Reshaping a nanobody against a degu galectin

The starting design is a nanobody that sits against several strands and loops of a galectin from Octodon degus.

Target: MGSSTSYFYHPPNPFFASIRGGMYQYKVIVVSGNILPNGESLEINLRAGTDIAFHFKALFDEKYVVRNSQIRGSWGREETDPPGSMLLIPGQSFTVQITCEPTCYRVTVNDQHPLTYEHRLTDFPSIGHLEVTGDVMLTYVQC

Starting nanobody: EVQLVESGGGLVQAGGSLRLSCVASGIISEDGAMAWYRQPPGNERDWVATIFAGDTRYADSVKGRFTVSRDNAKNTLYLQMNSLEPEDTATYYCWDYDRQIWGQGTLVTVSS

The two are predicted to dock like this:
């Protein structure tokens, strides 16, 4: 059974796309673009229908990332790391890469300081949509 | 070769309603996301509403007034527009995210 990768060049924001075949081990999602000069946030969701398997929200002024899941209408416990090297800077380009590892999502921002998030929703084939919103202009999305 | 064709635009007075349709010439993916955008005269194309995976999203300027829906049996996306304002005047386009195609647009003019 093969999974296909879809490529989007300069897609509109907000962005929505199918993850064909759903998530699977070592599937890679890439989101690249430019952060608007007065931007406040970037949000990336991996969705299973109305559930959010992985919610990633970067808060540029606060210099950290909130990670969570929404299952059957309820948000779980937020995971945040202490502020570190936040490379999501208004006015600059960015690349966020999310890799579905066996036990967690591994996220890098501009190829630095990986963040992890243990899976809370493990029916990977059901995770069939990517949503990207926020104060960015997208240049490239791979899912 | 899927094409999207919008219809239902026209001239309407403020406070009125219109229902836009977007018909696909091929089968629309039942899981695929589709959206309405609009382009006011002399301006950039703005996002209006998206429907995907049994859920909907709306721009703040249209929340409570516009409703996006679809009928997969008819390969049709709808936009119900109520309480129309002159600022809603625009060419309305439908967008298929997965196929990355736009429709040709339908003009909505709201007079005061």
């Amino acid at each position: 059974m093969g999974s296909s990768t879809s490529y989007f060049y300069h897609p509109p924001n907000p962005f929505f796309a199918s993850i064909r075949g759903g998530m699977y081990q070592y599937k890679v999602i890439v989101v690249s673009g430019n952060i608007l000069p007065n931007g406040e946030s970037l949000e990336i969701n991996l969705r299973a229908g109305t559930d959010i398997a992985f919610h990633f929200k970067a808060l540029f002024d606060e210099k950290y990332v909130v990670r969570n899941s929404q299952i059957r209408g309820s948000w779980g416990r937020e995971e945040t790391d202490p502020p570190g090297s936040m490379l999501l800077i208004p006015g600059q380009s960015f690349t966020v890469q999310i890799t579905c590892e066996p036990t967690c999502y591994r996220v890098t921002v501009n190829d630095q300081h990986p963040l992890t998030y243990e899976h809370r929703l493990t029916d990977f084939p059901s995770i069939g949509h990517l949503e990207v919103t926020g104060d960015v202009m997208l240049t490239y999305v791979q899912c | 070769e899927v094409q999207l064709v919008e219809s239902g635009g026209g001239l309407v007075q403020a406070g009125g309603s219109l229902r836009l349709s977007c018909v696909a010439s091929g089968i629309i993916s039942e899981d695929g996301a589709m959206a309405w955008y609009r382009q006011p005269p002399g301006n950039e194309r703005d996002w209006v509403a998206t429907i995907f995976a049994g859920d909907t999203r709306y721009a703040d300027s249209v929340k409570g007034r516009f409703t996006v829906s679809r009928d997969n049996a008819k390969n049709t996306l709808y936009l119900q527009m109520n309480s129309l304002e002159p600022e809603d005047t625009a060419t309305y386009y439908c967008w298929d995210y997965d196929r990355q195609i736009w429709g040709q647009g339908t003009l909505v003019t709201v007079s005061s």

Numbering runs sequentially along each chain, without an antibody scheme. The binder's Ala33, Thr50, Phe52, Arg57 and Tyr97 surround target Phe16, while its Tyr37, Trp47 and Trp95 cover target Pro12 and Pro14. Binder Asp55 and Arg57 form salt bridges with target Arg47 and Glu131, respectively. Every structure and outcome here comes from prediction, and nothing has been measured.

1. Q: What is the verdict on D55Y+D98E: tighter, looser or the same? A: Tighter, by prediction. In CDR2, Tyr55 replaces the salt bridge to target Arg47 with a hydrogen bond and packing, which a polar ring can supply together. In CDR3, Glu98 loses the aspartate's hydrogen bonds to target Ser18. Binder Phe52 also gains contact with target Glu131. Neither change can take sole credit, and both enter the current lead.

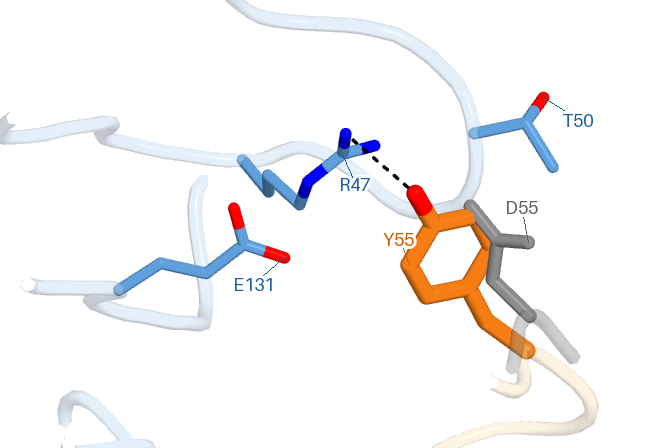
D55Y near target Arg47, Thr50 and Glu131, with the old side chain gray, the new one orange and the target's residues blue. The close-ups each come from a single predicted structure, whose polar contacts are dashed; only those that persist from model to model count as bonds in the text.

2. Q: Would F52Y+A53H+Y55R outcompete the current lead? A: No, it is predicted to lose badly. Tyr52 hydrogen-bonds to target Glu131 but leaves target Arg47, and His53 rests against target His129. Arg55 puts a positive charge beside target Arg47, where tyrosine had bonded. Repulsion is a plausible cost, though all these CDR2 changes may contribute.

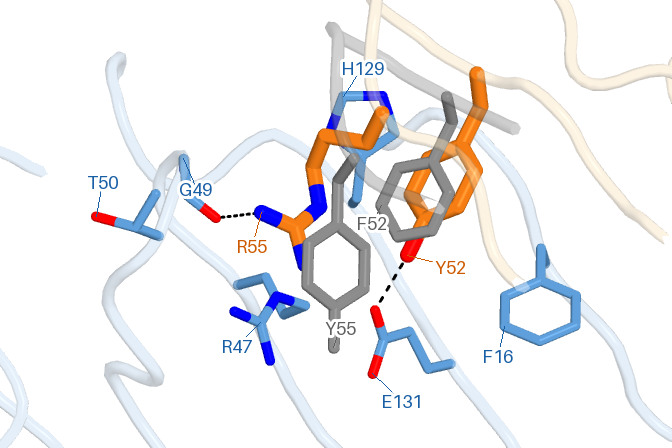
F52Y and Y55R near target Phe16, Arg47, His129 and Glu131.

3. Q: What happens to binding with G32H+R57L? A: Predicted binding deteriorates. Gly32 in CDR1 grazed target Ser18, whereas histidine finds no lasting partner. Leu57 in CDR2 keeps contact with target Phe16 and removes a like charge near target Arg47, but cannot form the salt bridge to target Glu131. Either change could be responsible.

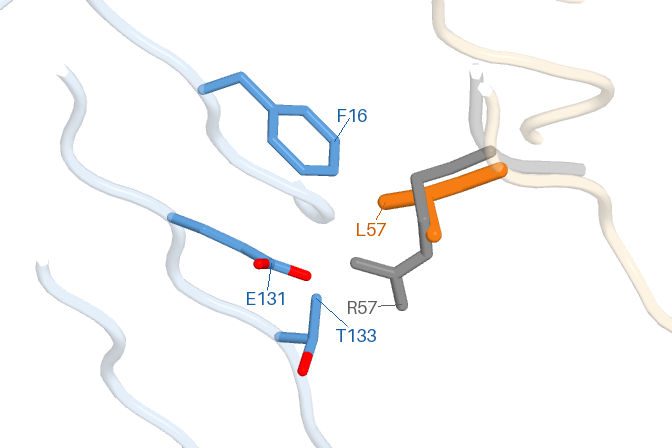
R57L near target Phe16, Glu131 and Thr133.

4. Q: Is D31N+T50V+Y55D tighter, looser or the same? A: About the same in the model, so the current lead stays. Asn31 in CDR1 loses a backbone hydrogen bond to target His129, Val50 meets target Phe16 as threonine did, and Asp55 fails to hold target Arg47. New contacts from binder Phe52 to target Ala17 and binder Ala53 to target His129 may offset the losses.

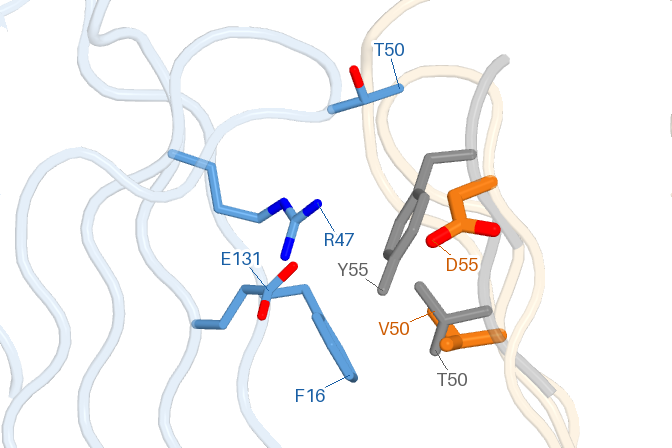
Y55D and T50V near target Phe16, Arg47, Thr50 and Glu131.

5. Q: Would R57T+W95Y+Y97L beat the current lead? A: No, it is expected to fall far behind. The model cannot place this binder reliably, so its new contacts are unknown. The changes shrink side chains that covered target Pro12, Phe15 and Phe16, and may remove too much nonpolar contact at once.

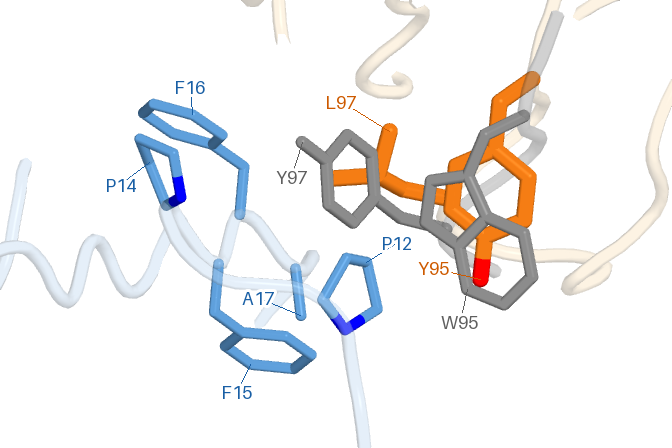
Y97L and W95Y near target Pro12, Pro14, Phe15 and Phe16.

6. Q: How does binding respond to R57M? A: It weakens in the prediction. Met57 still touches target Phe16, but the salt bridge to target Glu131 disappears, as does binder Phe52's contact there. Binder Glu98 picks up hydrogen bonds to target Ser18. As with leucine, a flexible nonpolar chain seems to offer too little in exchange for arginine.

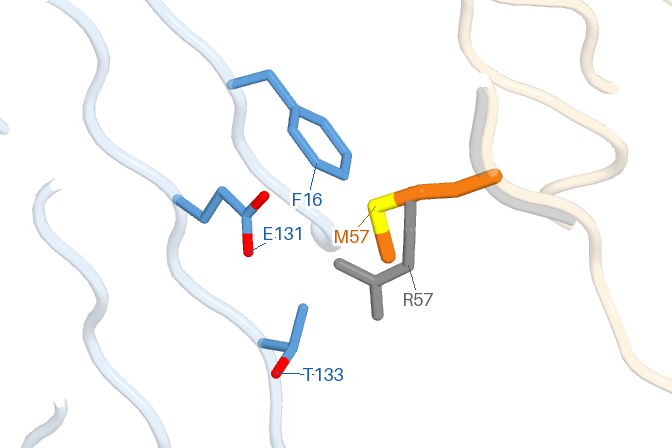
R57M near target Phe16, Glu131 and Thr133.

7. Q: Tighter, looser or the same for Y97H? A: Looser, as modelled. His97 in CDR3 stays against target Phe15 and Phe16, and its hydrogen bond goes to the backbone of target Phe16 instead of Pro14. A smaller, more polar ring probably suits this nonpolar patch less well.

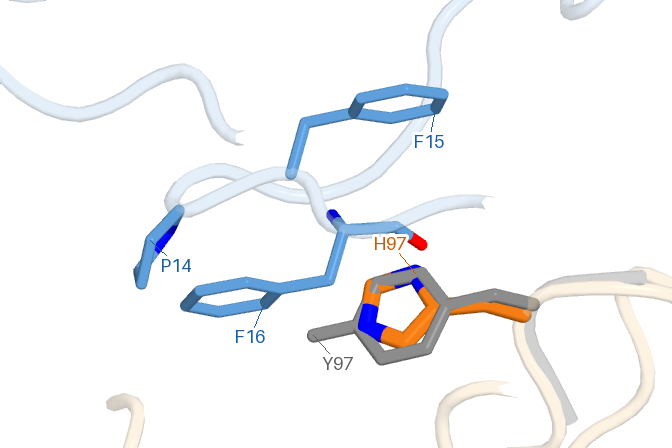
Y97H near target Pro14, Phe15 and Phe16.

8. Q: Could Y55D+Q100E displace the current lead? A: No, it is predicted to lose heavily. Asp55 gives up tyrosine's hold on target Arg47. Glu100 in CDR3 stays against target Phe8, but bonds to the backbone of target Tyr9 rather than Tyr7. Glutamine can both donate and accept hydrogen bonds, while charged glutamate only accepts, which may matter along this strand.

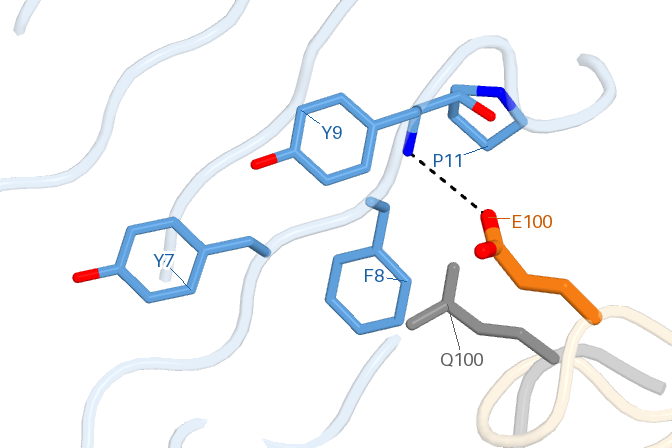
Q100E near target Tyr7, Phe8 and Tyr9.

9. Q: What do R57N+Y97I do to binding? A: Predicted binding falls sharply, and no trustworthy bound arrangement emerges. Both original side chains lay against target Phe16, and binder Tyr97 also met target Phe15. This echoes variant 5, which likewise shortened position 57 and removed the ring at 97, though neither variant separates those effects.

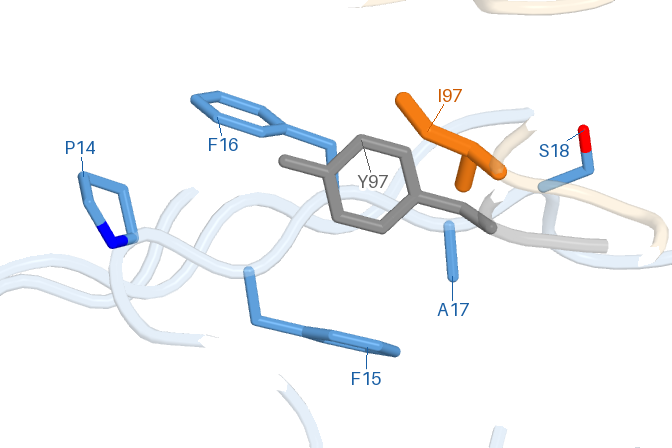
Y97I near target Pro14, Phe15 and Phe16.

10. Q: What is the call on G32R+Y55G: tighter, looser or the same? A: The prediction is looser. Arg32 loses glycine's light touch on target Ser18 and finds no replacement. Gly55 has no side chain to lay against target Arg47. Lost packing could explain the drop, as could extra bulk in CDR1.

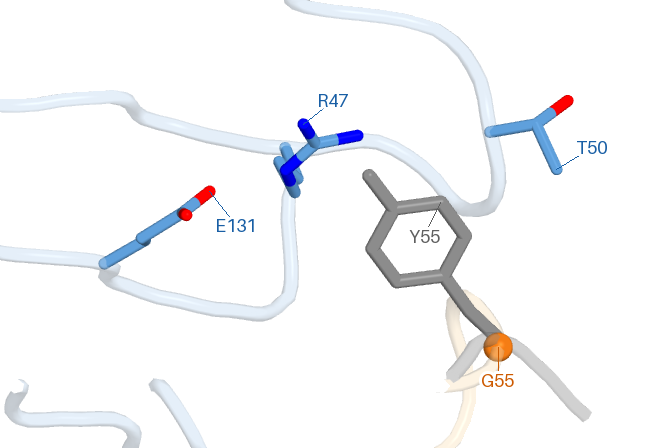
Y55G near target Arg47, Thr50 and Glu131.

11. Q: Would A53G+Y55D+Q100E outcompete the current lead? A: No, it trails by a wide predicted margin. Gly53 skims target His129 as alanine did, and Asp55 does form a salt bridge with target Arg47 this time. Glu100 again switches from the backbone of target Tyr7 to Tyr9. Since Y55D also appears in the evenly matched variant 4, suspicion falls on Q100E, although it is never tested alone.

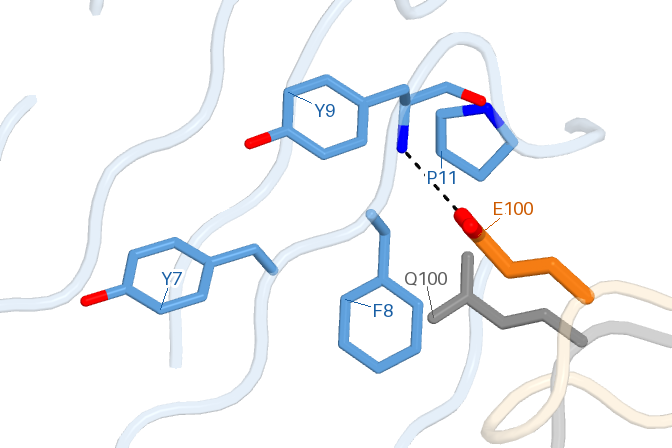
Q100E near target Tyr7, Phe8 and Tyr9.

12. Q: What happens to binding with F52L? A: It stays about level in the model, and the current lead is kept. Leu52 retains target Phe16 and His129 but no longer reaches target Arg47 or Glu131. This CDR2 position apparently does not need an aromatic ring.

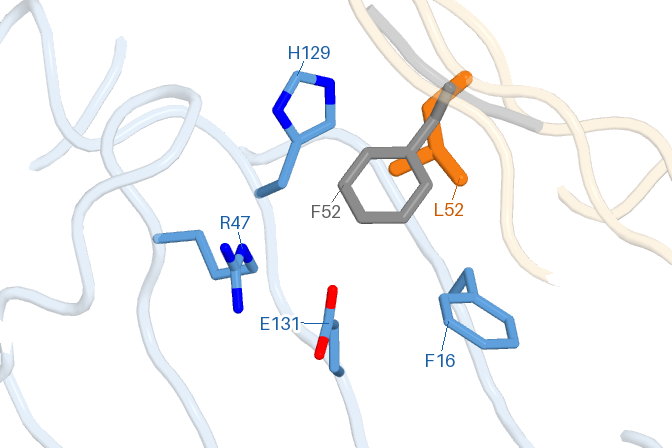
F52L near target Phe16, Arg47, His129 and Glu131.

13. Q: Is F52I tighter, looser or the same? A: Tighter by prediction, and it becomes the current lead. Ile52 nestles against target Ala17 and His129, giving up target Phe16, Arg47 and Glu131. Binder Tyr55 now touches and hydrogen-bonds to target Glu131. Isoleucine branches closer to the backbone than leucine, so shape may be what lets it and its neighbor fit better.

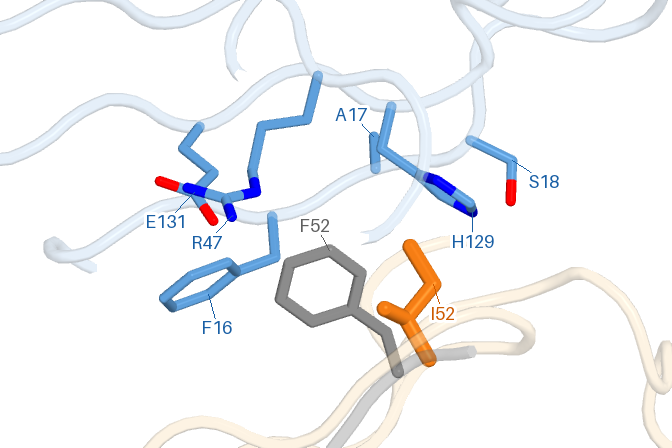
F52I near target Phe16, Ala17, His129 and Glu131.

14. Q: Would D31N+Y55L+R57D beat the current lead? A: No, it is predicted to be far weaker. Asn31 preserves the backbone hydrogen bond that Asp31 now makes to target Ser18. Leu55 meets only target Gly49, where tyrosine spanned target Phe16, Arg47, His129 and Glu131. Asp57 hardly reaches target Phe16 and loses the salt bridge to target Glu131. The thinner CDR2 surface is the likely cause.

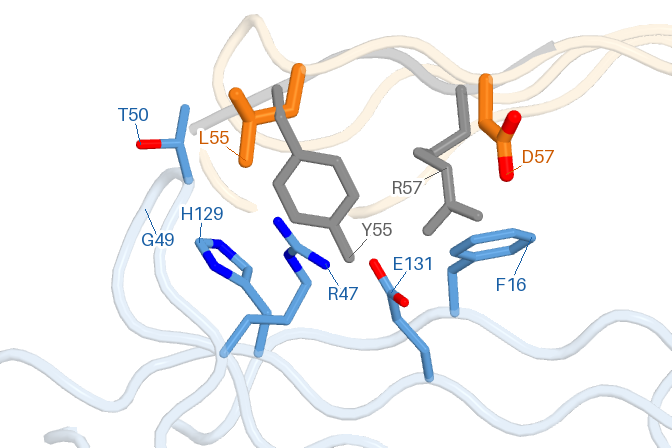
Y55L and R57D near target Phe16, Arg47, Gly49 and Glu131.

15. Q: How does binding fare with S29D+R57Y? A: Predicted binding improves, and both changes join the current lead. Ser29 in CDR1 had no regular partner, but Asp29 forms a salt bridge with target Arg20. Tyr57 lies against target Phe16, dropping both the salt bridge to target Glu131 and the like charge near target Arg47. Binder Tyr55 shifts toward target Gly49 and Thr50. The gain could come from the new charge pair, the ring, or both.

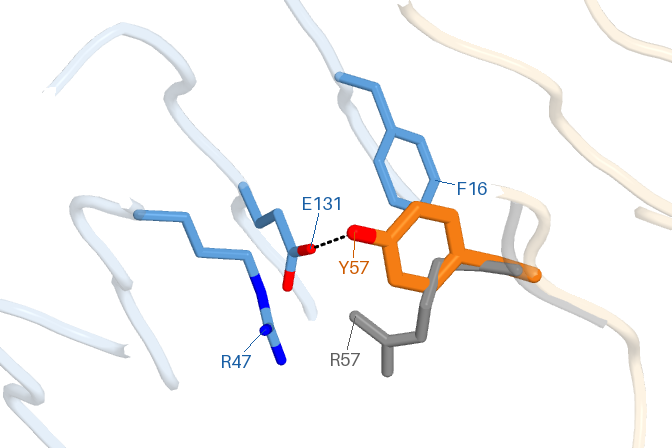
R57Y near target Phe16, Arg47 and Glu131.

16. Q: Tighter, looser or the same for A53G+Y97F+R99N? A: Tighter in the model, so all are carried forward. Gly53 loses a faint contact with target His129, and position 99 holds no steady contact before or after. Phe97 sheds the hydrogen bond to target Pro14, keeps target Phe15 and Phe16, and adds target Pro12. Binder Tyr37 gains a backbone partner in target Asn13, and binder Ile52 reaches target Phe16. A nonpolar ring plausibly suits this patch, but its share of the gain is unknown.

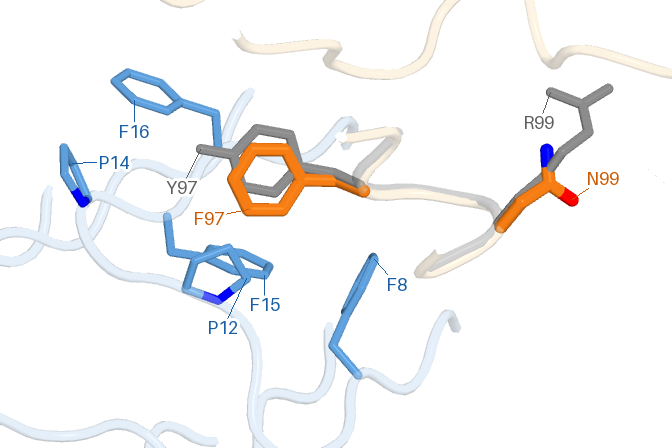
Y97F and R99N near target Phe8, Pro12, Phe15 and Phe16.

17. Q: Would I52Y+Y55H outcompete the current lead? A: No, it is expected to lose by a long way. Tyr52 leaves target Ala17 and hydrogen-bonds to target Glu131, as does binder Tyr57. His55 only brushes target Gly49 and Thr50 and loses target His129. As in variant 2, tyrosine at 52 comes with a change at 55, so the blame cannot be divided, but the added hydrogen bonds evidently do not compensate.

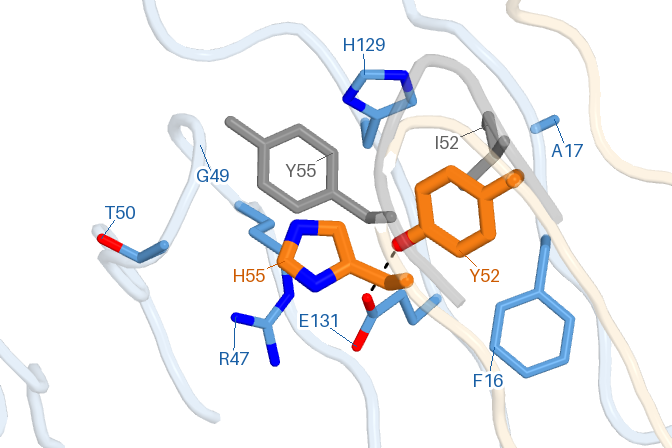
I52Y and Y55H near target Phe16, Ala17, His129 and Glu131.

The best design is variant 16, which carries S29D+F52I+A53G+D55Y+R57Y+Y97F+D98E+R99N. It has a confidently modelled interface and is predicted to bind far better than the start.

Final nanobody: EVQLVESGGGLVQAGGSLRLSCVASGIIDEDGAMAWYRQPPGNERDWVATIIGGYTYYADSVKGRFTVSRDNAKNTLYLQMNSLEPEDTATYYCWDFENQIWGQGTLVTVSS

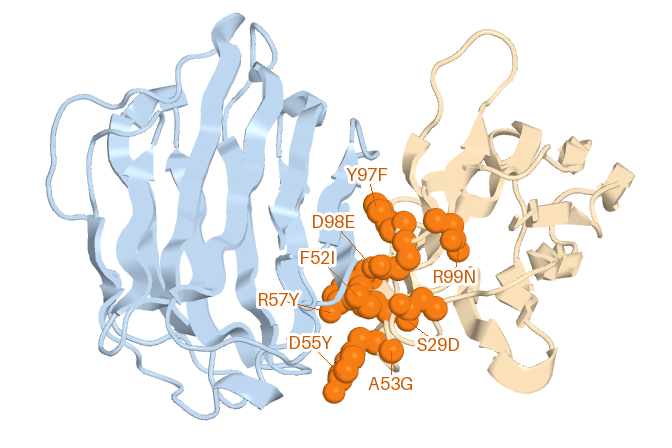
The final complex, with the target pale blue, the binder pale orange and side chains that differ from the start as orange spheres.

The predictions favor a binder that covers the target's nonpolar stretch from Pro12 to Phe16 with rings. Binder Tyr37, Trp47, Trp95 and Trp102 meet the prolines, while Phe97 and Tyr57 lie against target Phe16. Position 97 does best with a six-membered ring. Position 52 favors isoleucine beside target Ala17 and His129, and position 55 favors tyrosine near target Gly49 and Thr50.

Around that core, the best design sets acidic side chains at binder positions 29, 31 and 98 against target Arg20, and keeps neutral Gln100 along the backbone of target Tyr7 and Tyr9.

The predictions discourage histidine at binder position 97 and methionine at 57, each tested alone. On the less certain evidence of combined changes, they also argue against aliphatic residues at 97, leucine or short side chains at 57, tyrosine at 52, arginine at 55, bulk at 32 and glutamate at 100.